Student: The target is a PadR family transcriptional regulator from the TACK group, possibly just one domain of it.

Its sequence: MGKPLERLKYSITLNNLWLYIIKLVKEKPMYSREIHKMIKEKFNIKTDIITVYSVLYRLEKGGFIKRSGNYRKYYELTEKGEKEFQEGLKVLENILIMLK

The starting 93-residue minibinder: EVEDYLEELIENVLDVIASDNPEEKKKNLREFRGSIERFEKFQREKGNLSAKQIIKLIRRILKEEYGFNDKQIKQFMKRLKKVLREMAEFENQ

Predicted complex (target, then binder):
Amino acid sequence: MGKPLERLKYSITLNNLWLYIIKLVKEKPMYSREIHKMIKEKFNIKTDIITVYSVLYRLEKGGFIKRSGNYRKYYELTEKGEKEFQEGLKVLENILIMLK
Amino acid sequence: EVEDYLEELIENVLDVIASDNPEEKKKNLREFRGSIERFEKFQREKGNLSAKQIIKLIRRILKEEYGFNDKQIKQFMKRLKKVLREMAEFENQ
């Protein structure tokens, strides 16, 4: 009963954390610890910094965000990342339309 | 100050942990070595912290700035030791 809904929640949050990370970075450049803090505060998604950092690392490697700074690294959204985010929103919107 | 250098060390450890392949790991170990060298220079010029004091500061930063709980801190310190050994092995090549 709660198991299918919990799997859905996991799939659209923790298993696709990049959506929430890009939403945050889109607003302004951010440090990794700020992103981790804001994921909980803004989206009520419980996760740890190591998980967040792993996603950030992969997003940067793929060119969806850009990493800068000498000592403390901060992240900025790229054009590629913006396009990917908008396509992601379209996917979610179409799925909702199809199921209603 | 000292916290800035330690935050750099922490994030470079996270980069090593996140590495997907040997070439990326080598690059990230080299970056970590650079952050160690910068911290060592700072210590020679302005610092006088013991290893105990440095570990205490790292744990405080992880808890207060990064939001780690005690279990996560313990795991991080274990991974930090591993990364330090890997860096030393890389240097001996």

Where does it sit?

Tutor: Along a target helix bearing Ile49, Ile50, Tyr53 and Tyr57, flanked by Arg33, Arg58, Lys61, strand residue Arg67 and the loop around Tyr71. All structures and binding effects here are computed estimates, untested by experiment.

Student: The first trial pairs p.Tyr5Val with p.Tyr66Gln. Binder Tyr5 touches target Tyr71, and binder Tyr66 touches target Arg33 and Ile49. Before I order it, does it hurt binding?

Tutor: No, it's predicted to be essentially neutral, so the starting design stays. Val5 has no steady partner and Gln66 only grazes the target, suggesting neither ring is essential.

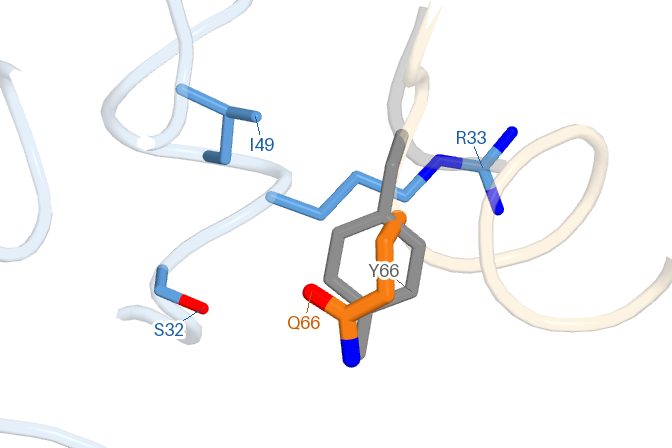
The swap p.Tyr66Gln near target Ser32, Arg33 and Ile49, with the old side chain gray, the new orange and target residues blue. Throughout, dashed lines are the polar contacts of just the one model drawn; the text counts only contacts that most of the models share.

Student: I'm worried about p.Asp15Glu, p.Ser19Asp, p.Glu24Asp and p.Arg38Trp. Binder Asp15 bonds to target Tyr53 and Arg67, and binder Glu24 to target Tyr57 and Lys61; the other two graze target Tyr57 and Tyr71. Should I be?

Tutor: Yes, binding is predicted to worsen. No reliable placement emerges, so contacts can't explain it, though changing the acids' lengths may misalign their bonds.

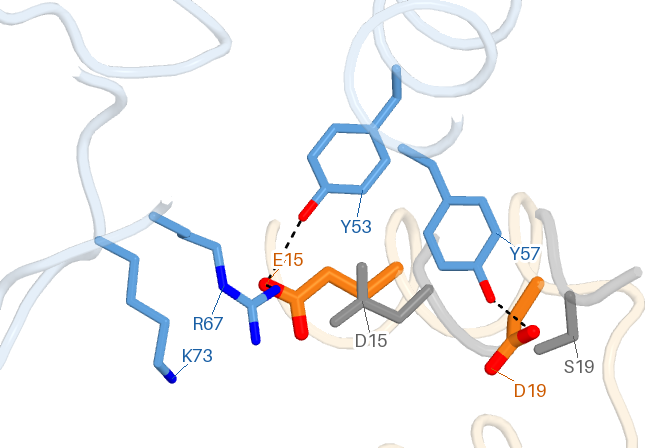
The swaps p.Asp15Glu and p.Ser19Asp near target Tyr53, Tyr57, Arg67 and Lys73.

Student: Binder Ala18 touches target Tyr57, while binder Lys46 has no steady contact. Does p.Ala18Leu with p.Lys46Asn outperform the best design so far?

Tutor: Yes, by a large predicted margin, and both swaps carry forward. Leu18 reaches target Tyr53, Ser54 and Tyr57, and its backbone hydrogen-bonds to target Arg58. Asn46 stays uninvolved, so leucine filling space beside the rings is the likely reason.

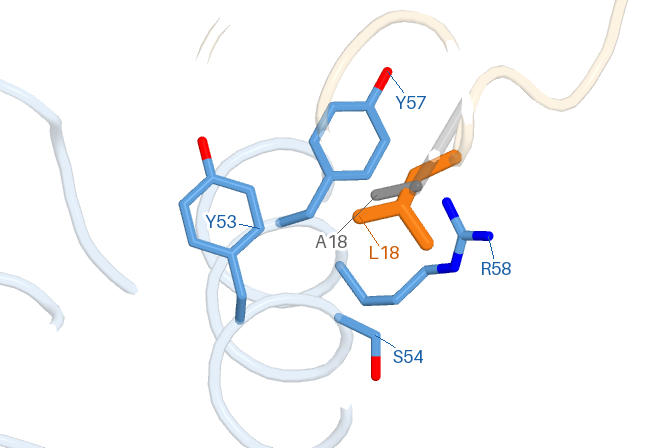
The swap p.Ala18Leu near target Tyr53, Ser54, Tyr57 and Arg58.

Student: Binder Asp4 forms a salt bridge with target Arg72, and binder Asp20 with target Arg58 and Lys61. Would p.Asp4Pro with p.Asp20Glu hurt?

Tutor: No, predicted binding is about the same, and neither is kept. Pro4 only brushes the target loop, and Glu20 retains just target Lys61. The lost bridges, at the interface's edges, seem dispensable.

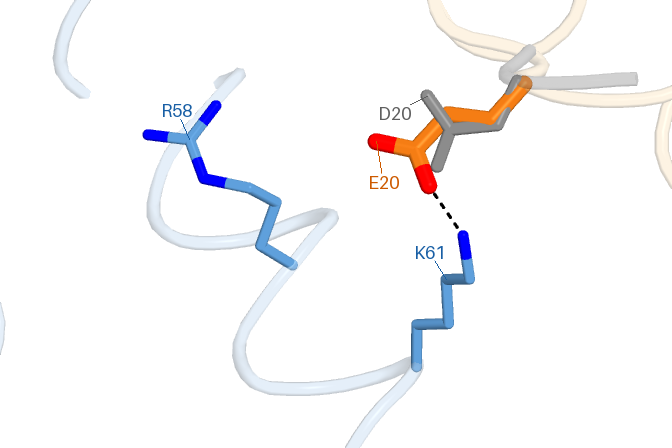
The swap p.Asp20Glu near target Arg58 and Lys61.

Student: Should I worry about p.Asp4Glu with p.Leu18Ala? They replace the partner of target Arg72 and the leucine against target Tyr53, Ser54 and Tyr57.

Tutor: Yes, predicted binding falls sharply. Glu4 merely grazes target Tyr71, Ala18 touches only target Tyr57, and binder Asp20 loses target Arg58. Since losing Asp4 was tolerated before, the missing leucine probably matters most.

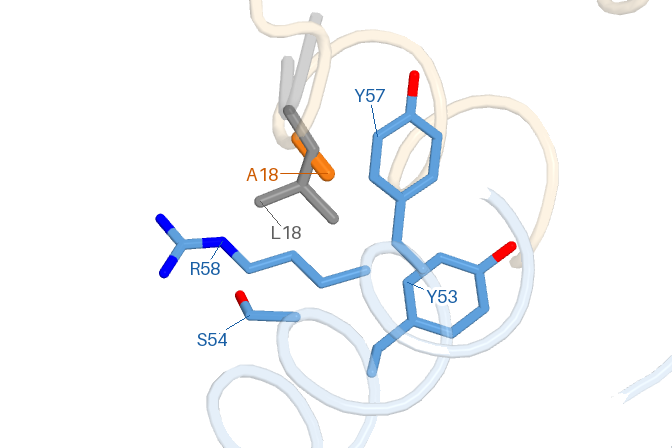
The swap p.Leu18Ala near target Tyr53, Ser54, Tyr57 and Arg58.

Student: Binder Glu11 hydrogen-bonds to target Ser32 and, through a backbone contact, Tyr53; binder Leu14 lies against that tyrosine. Does p.Glu11Gln with p.Leu14Gln do better?

Tutor: No, it's predicted to underperform badly. Both glutamines touch target Tyr53, but those hydrogen bonds disappear. Removing a charge and making a greasy position polar could each contribute.

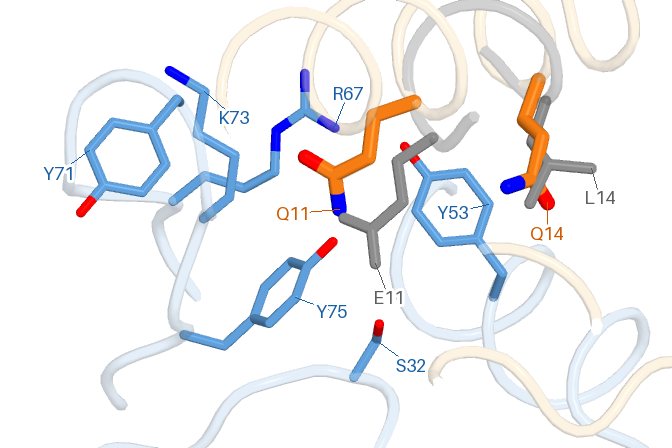
The swaps p.Glu11Gln and p.Leu14Gln near target Ser32, Tyr53, Arg67 and Lys73.

Student: Before I order p.Glu8Trp with p.Phe68Trp, do they hurt? Binder Glu8 touches target Tyr71, and binder Phe68 covers target Ile49 and Ile50.

Tutor: Yes, predicted binding suffers. Trp8 adds target Lys73 and a hydrogen bond to target Tyr71's backbone, but Trp68 loses target Ile49. The larger rings may fit poorly despite the added contacts.

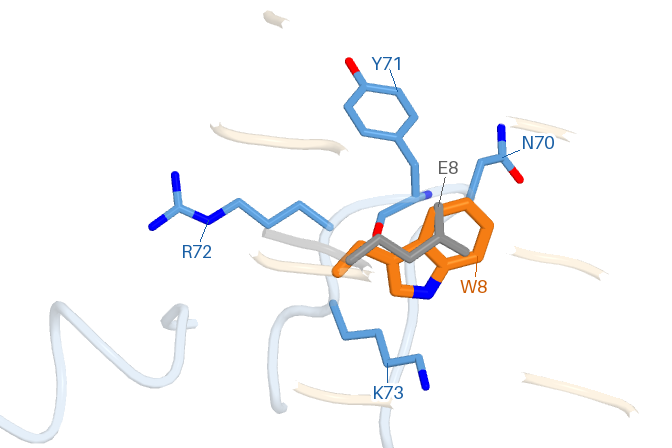
The swap p.Glu8Trp near target Asn70, Tyr71, Arg72 and Lys73.

Student: Might p.Glu11Asp, p.Leu14Met, p.Asp15Ser and p.Asp20Glu wreck binding? The first three old residues surround target Tyr53, with binder Asp15 also bridging to target Arg67; binder Asp20 pairs with target Arg58 and Lys61.

Tutor: Yes, a large loss is predicted. Asp11 still bonds to target Ser32, Met14 adds target Ile50, and Glu20 keeps target Lys61. Ser15, however, leaves target Tyr53 and offers target Arg67 only an uncharged hydrogen bond, a plausible cost.

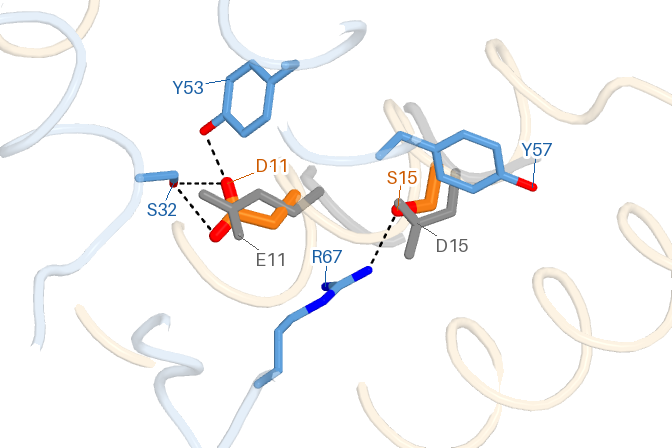
The swaps p.Asp15Ser and p.Glu11Asp near target Ser32, Tyr53, Tyr57 and Arg67.

Student: Does combining p.Asp4Pro, p.Glu8Gly, p.Arg38Tyr and p.Glu65Gly beat the best design so far? Binder Asp4 pairs with target Arg72, binder Glu65 with target Arg33, and the other two touch target Tyr71.

Tutor: Yes, it's predicted to outperform, and all four carry forward. Pro4 touches target Arg72, Tyr38 meets target Tyr71, Gly8 nearly loses contact, and Gly65's backbone bonds to target Arg33. Binder Leu14 also gains target Ile50. The binder may settle more snugly, but no swap can be credited alone.

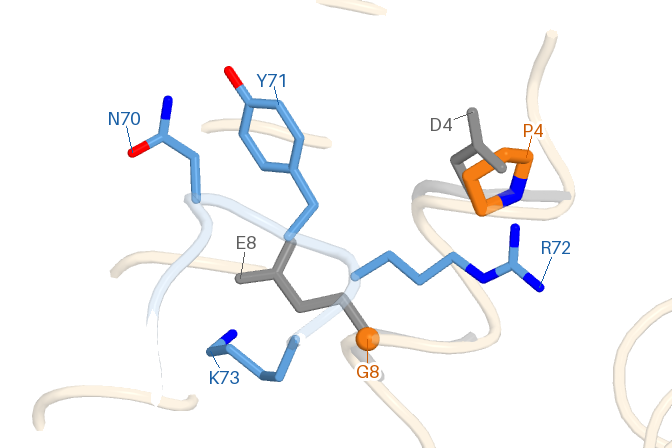
The swaps p.Asp4Pro and p.Glu8Gly near target Asn70, Tyr71, Arg72 and Lys73.

Student: Would p.Asp15Arg, p.Leu18Gln, p.Tyr38Asp and p.Tyr66Gln hurt? Binder Asp15 and Leu18 engage target Tyr53 and Tyr57, the former also target Arg67. The two binder tyrosines touch target Tyr71 and the Arg33–Ile49 patch, respectively.

Tutor: Yes, the prediction worsens. Arg15 pairs with target Glu60 but sits near the like-charged target Arg67, and Gln18 loses target Tyr53. Asp38 keeps its partner, while Gln66 bonds to target Tyr53. Repulsion and poorer packing may outweigh the new bonds.

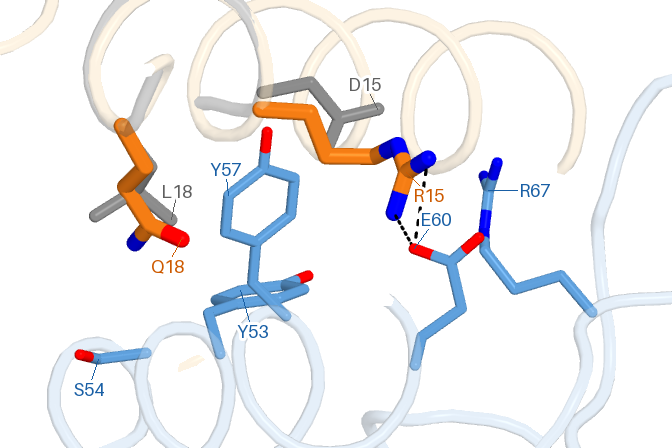
The swaps p.Asp15Arg and p.Leu18Gln near target Tyr53, Tyr57, Glu60 and Arg67.

Student: Binder Leu14 now touches target Ile50 and Tyr53, and binder Phe68 touches target Ile50. Should p.Leu14Arg with p.Phe68Val worry me?

Tutor: Yes, binding is predicted to be much weaker. Val68 keeps its contact, but Arg14 loses target Ile50, and binder Leu18 loses target Ser54. A charge probably suits this hydrophobic patch poorly.

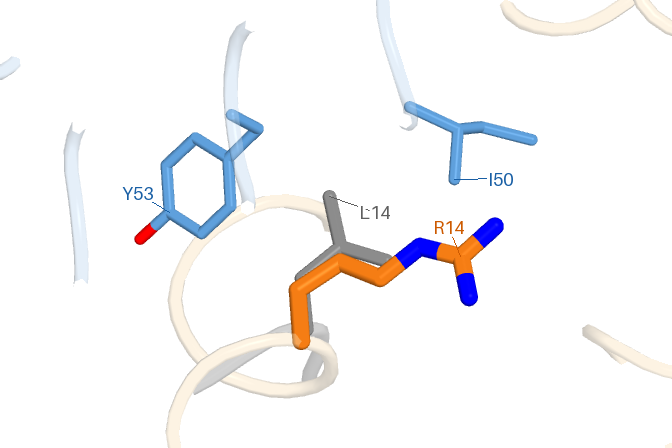
The swap p.Leu14Arg near target Ile50 and Tyr53.

Student: Does p.Glu7Lys with p.Leu14Ala, p.Glu24Pro and p.Tyr38Gln come out ahead? In order, the old residues engage target Arg33 and Arg72, Ile50 and Tyr53, Tyr57 and Lys61, and Tyr71.

Tutor: No, it's predicted to fall far behind, with no trustworthy binding arrangement. Reversing a charge, shrinking a hydrophobic side chain and putting proline in a helix are all suspects.

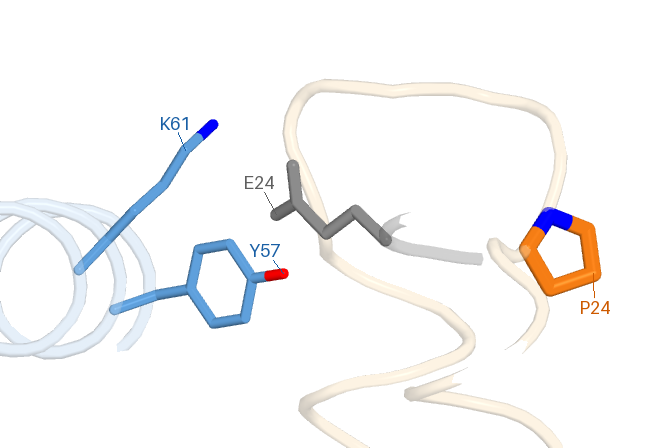
The swap p.Glu24Pro near target Tyr57 and Lys61, with the variant overlaid on the earlier design's pose.

Student: Before I order p.Glu11Pro with p.Asp15Asn, is there a cost? The old acids bond to target Ser32 and Arg67, respectively, and both to target Tyr53.

Tutor: Yes, a large predicted one. Pro11 still touches target Tyr53 and Asn15 target Tyr57, but those bonds vanish. Proline may also distort the binder's first helix.

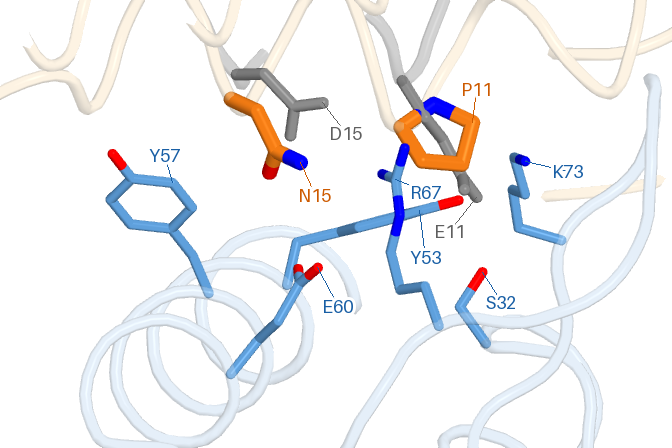
The swaps p.Glu11Pro and p.Asp15Asn near target Ser32, Tyr53, Tyr57 and Arg67.

Student: I'm uneasy about p.Glu11Arg, p.Leu14Val, p.Leu18Met and p.Glu24Lys. The first three old residues contact target Tyr53, and binder Glu24 bonds to target Tyr57 and Lys61. Should I be?

Tutor: Yes, predicted binding drops steeply, and the binder's position is uncertain. Turning acids into bases against this positively charged surface is a plausible cause.

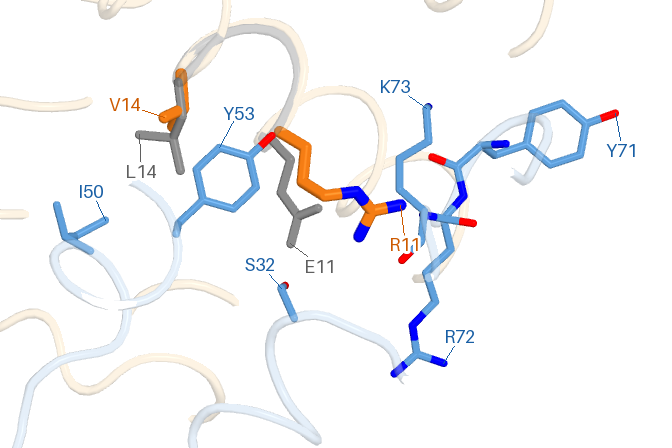
The swaps p.Glu11Arg and p.Leu14Val near target Ser32, Ile50 and Tyr53, with the variant overlaid on the earlier design's pose.

Student: Does p.Glu11Ala with p.Leu14Val outperform the best design so far? Both old residues touch target Tyr53; binder Glu11 also holds target Ser32, and binder Leu14 target Ile50.

Tutor: No, it's predicted to do far worse. Both keep only target Tyr53, and binder Tyr38 loses target Tyr71. The shorter side chains probably leave the center underfilled.

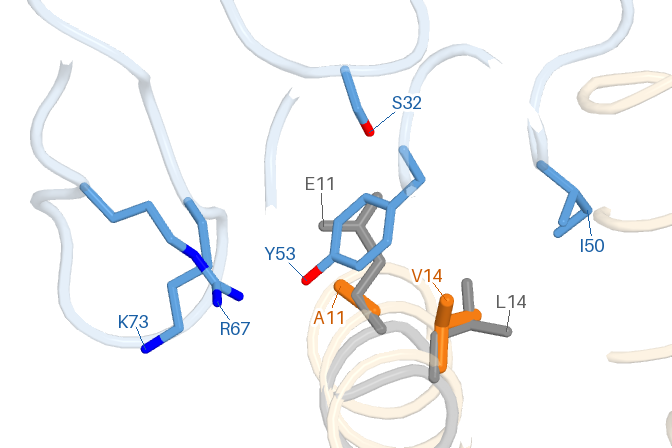
The swaps p.Glu11Ala and p.Leu14Val near target Ser32, Ile50 and Tyr53.

Student: Would p.Asn12Ser with p.Leu14Phe hurt? Binder Asn12 grazes target Lys73, and binder Leu14 rests against target Ile50 and Tyr53.

Tutor: No, it's predicted to help, and both carry forward. Ser12 has no steady contact, while Phe14 keeps the leucine's partners and binder Asp15 lies closer against target Tyr53. The broader ring may fill the patch better, though it isn't tried alone.

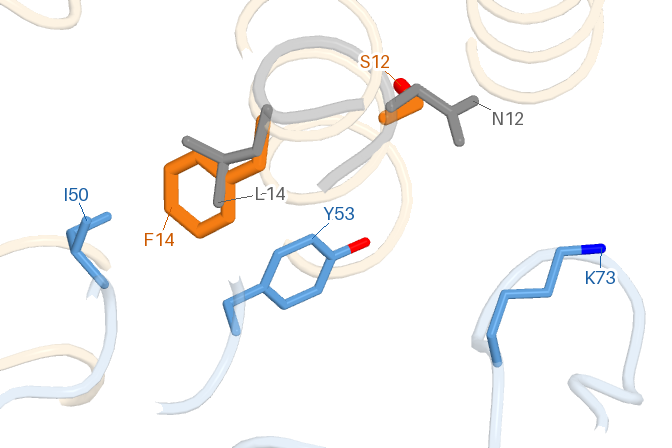
The swaps p.Leu14Phe and p.Asn12Ser near target Ile50, Tyr53 and Lys73.

Student: Should p.Tyr5Phe, p.Phe14Leu, p.Asp15Phe and p.Tyr38Phe concern me? Both binder tyrosines touch target Tyr71, binder Phe14 covers target Ile50 and Tyr53, and binder Asp15 bonds to target Tyr53 and Arg67.

Tutor: Yes, binding is predicted to worsen greatly. The new residues keep their neighbors, but Phe15 can form neither the hydrogen bond nor the salt bridge. Packing apparently can't replace those, and returning to leucine may add to the loss.

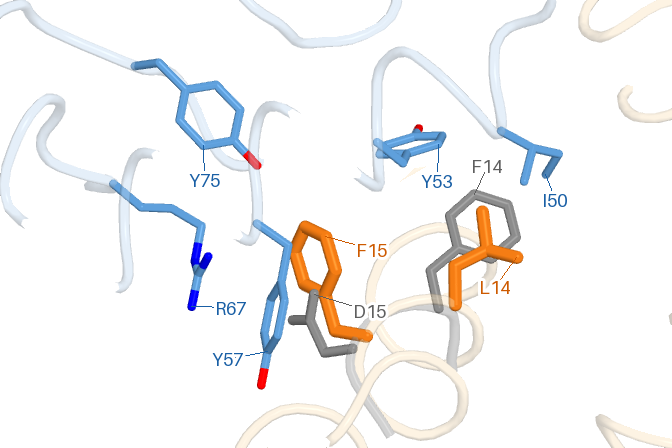
The swaps p.Asp15Phe and p.Phe14Leu near target Ile50, Tyr53, Tyr57 and Arg67.

Student: Does p.Phe14Tyr with p.Leu18Asn do better? Binder Phe14 touches target Ile50 and Tyr53; binder Leu18 spans target Tyr53, Ser54 and Tyr57.

Tutor: No, it's predicted to underperform. Tyr14 keeps both partners, but Asn18 loses target Tyr53, as does binder Asp15's hydrogen bond. Added polarity probably suits these packing positions less well.

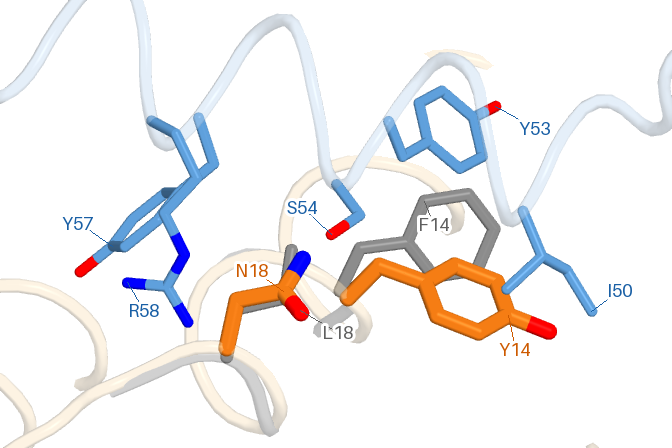
The swaps p.Leu18Asn and p.Phe14Tyr near target Ile50, Tyr53, Ser54 and Tyr57.

Student: Binder Pro4 touches target Tyr71, and binder Asp15 bonds to target Tyr53 and Arg67. Before I order p.Pro4Leu with p.Asp15Asn, do they hurt?

Tutor: Yes, predicted binding suffers badly. Leu4 meets target Arg72, while Asn15 keeps only target Tyr57. Binder Glu11 shifts from target Ser32 to Arg67. Asparagine resembles aspartate in shape, so the missing charge is a likely culprit.

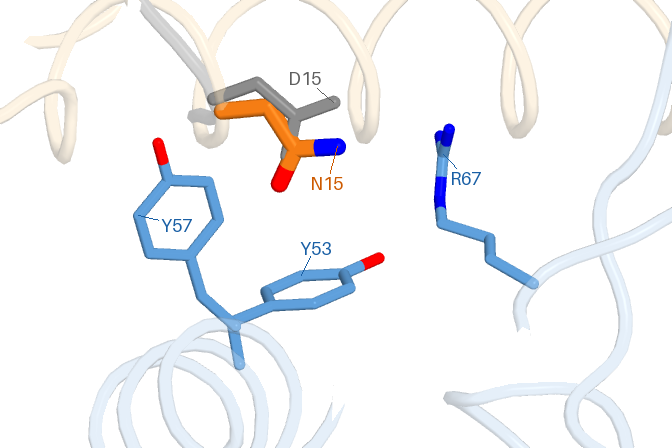
The swap p.Asp15Asn near target Tyr53, Tyr57 and Arg67.

Student: Which design is best overall?

Tutor: The one combining p.Asp4Pro, p.Glu8Gly, p.Asn12Ser, p.Leu14Phe, p.Ala18Leu, p.Arg38Tyr, p.Lys46Asn and p.Glu65Gly. It's predicted to bind far better than the start, with a confidently modeled interface.

Its sequence: EVEPYLEGLIESVFDVILSDNPEEKKKNLREFRGSIEYFEKFQRENGNLSAKQIIKLIRRILKEGYGFNDKQIKQFMKRLKKVLREMAEFENQ

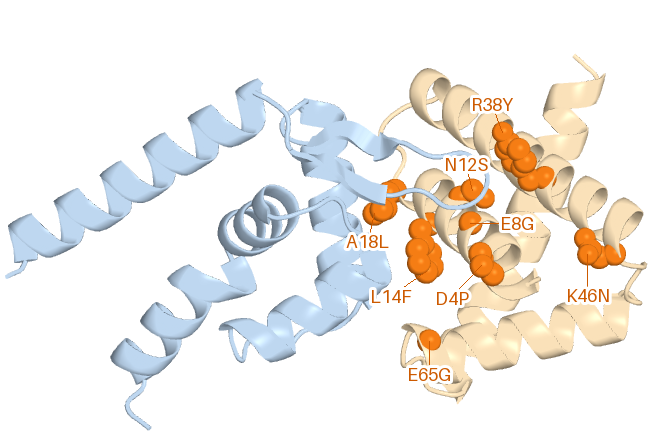
The final complex, with the target pale blue, the binder pale orange and side chains differing from the start as orange spheres.

Student: So what does this target want?

Tutor: The predictions favor hydrophobic bulk on the binder's first helix: Phe14 against target Ile50 and Tyr53, and Leu18 against target Tyr53, Ser54 and Tyr57. Beside them, they favor binder Glu11 bonding to target Ser32, and binder Asp15 to target Tyr53 and Arg67. Binder Glu7 and Glu24 meet the target's positive rim, and binder Phe68 covers its isoleucines, while binder positions 4, 5, 20 and 66 seem more forgiving.

Because swaps always come in groups, individual roles remain inferences. Still, the predictions argue against small or polar residues at binder positions 14 and 18, replacing the acids at 11 and 15, prolines within the contacting helices, and positive charges facing the target's arginines and lysines.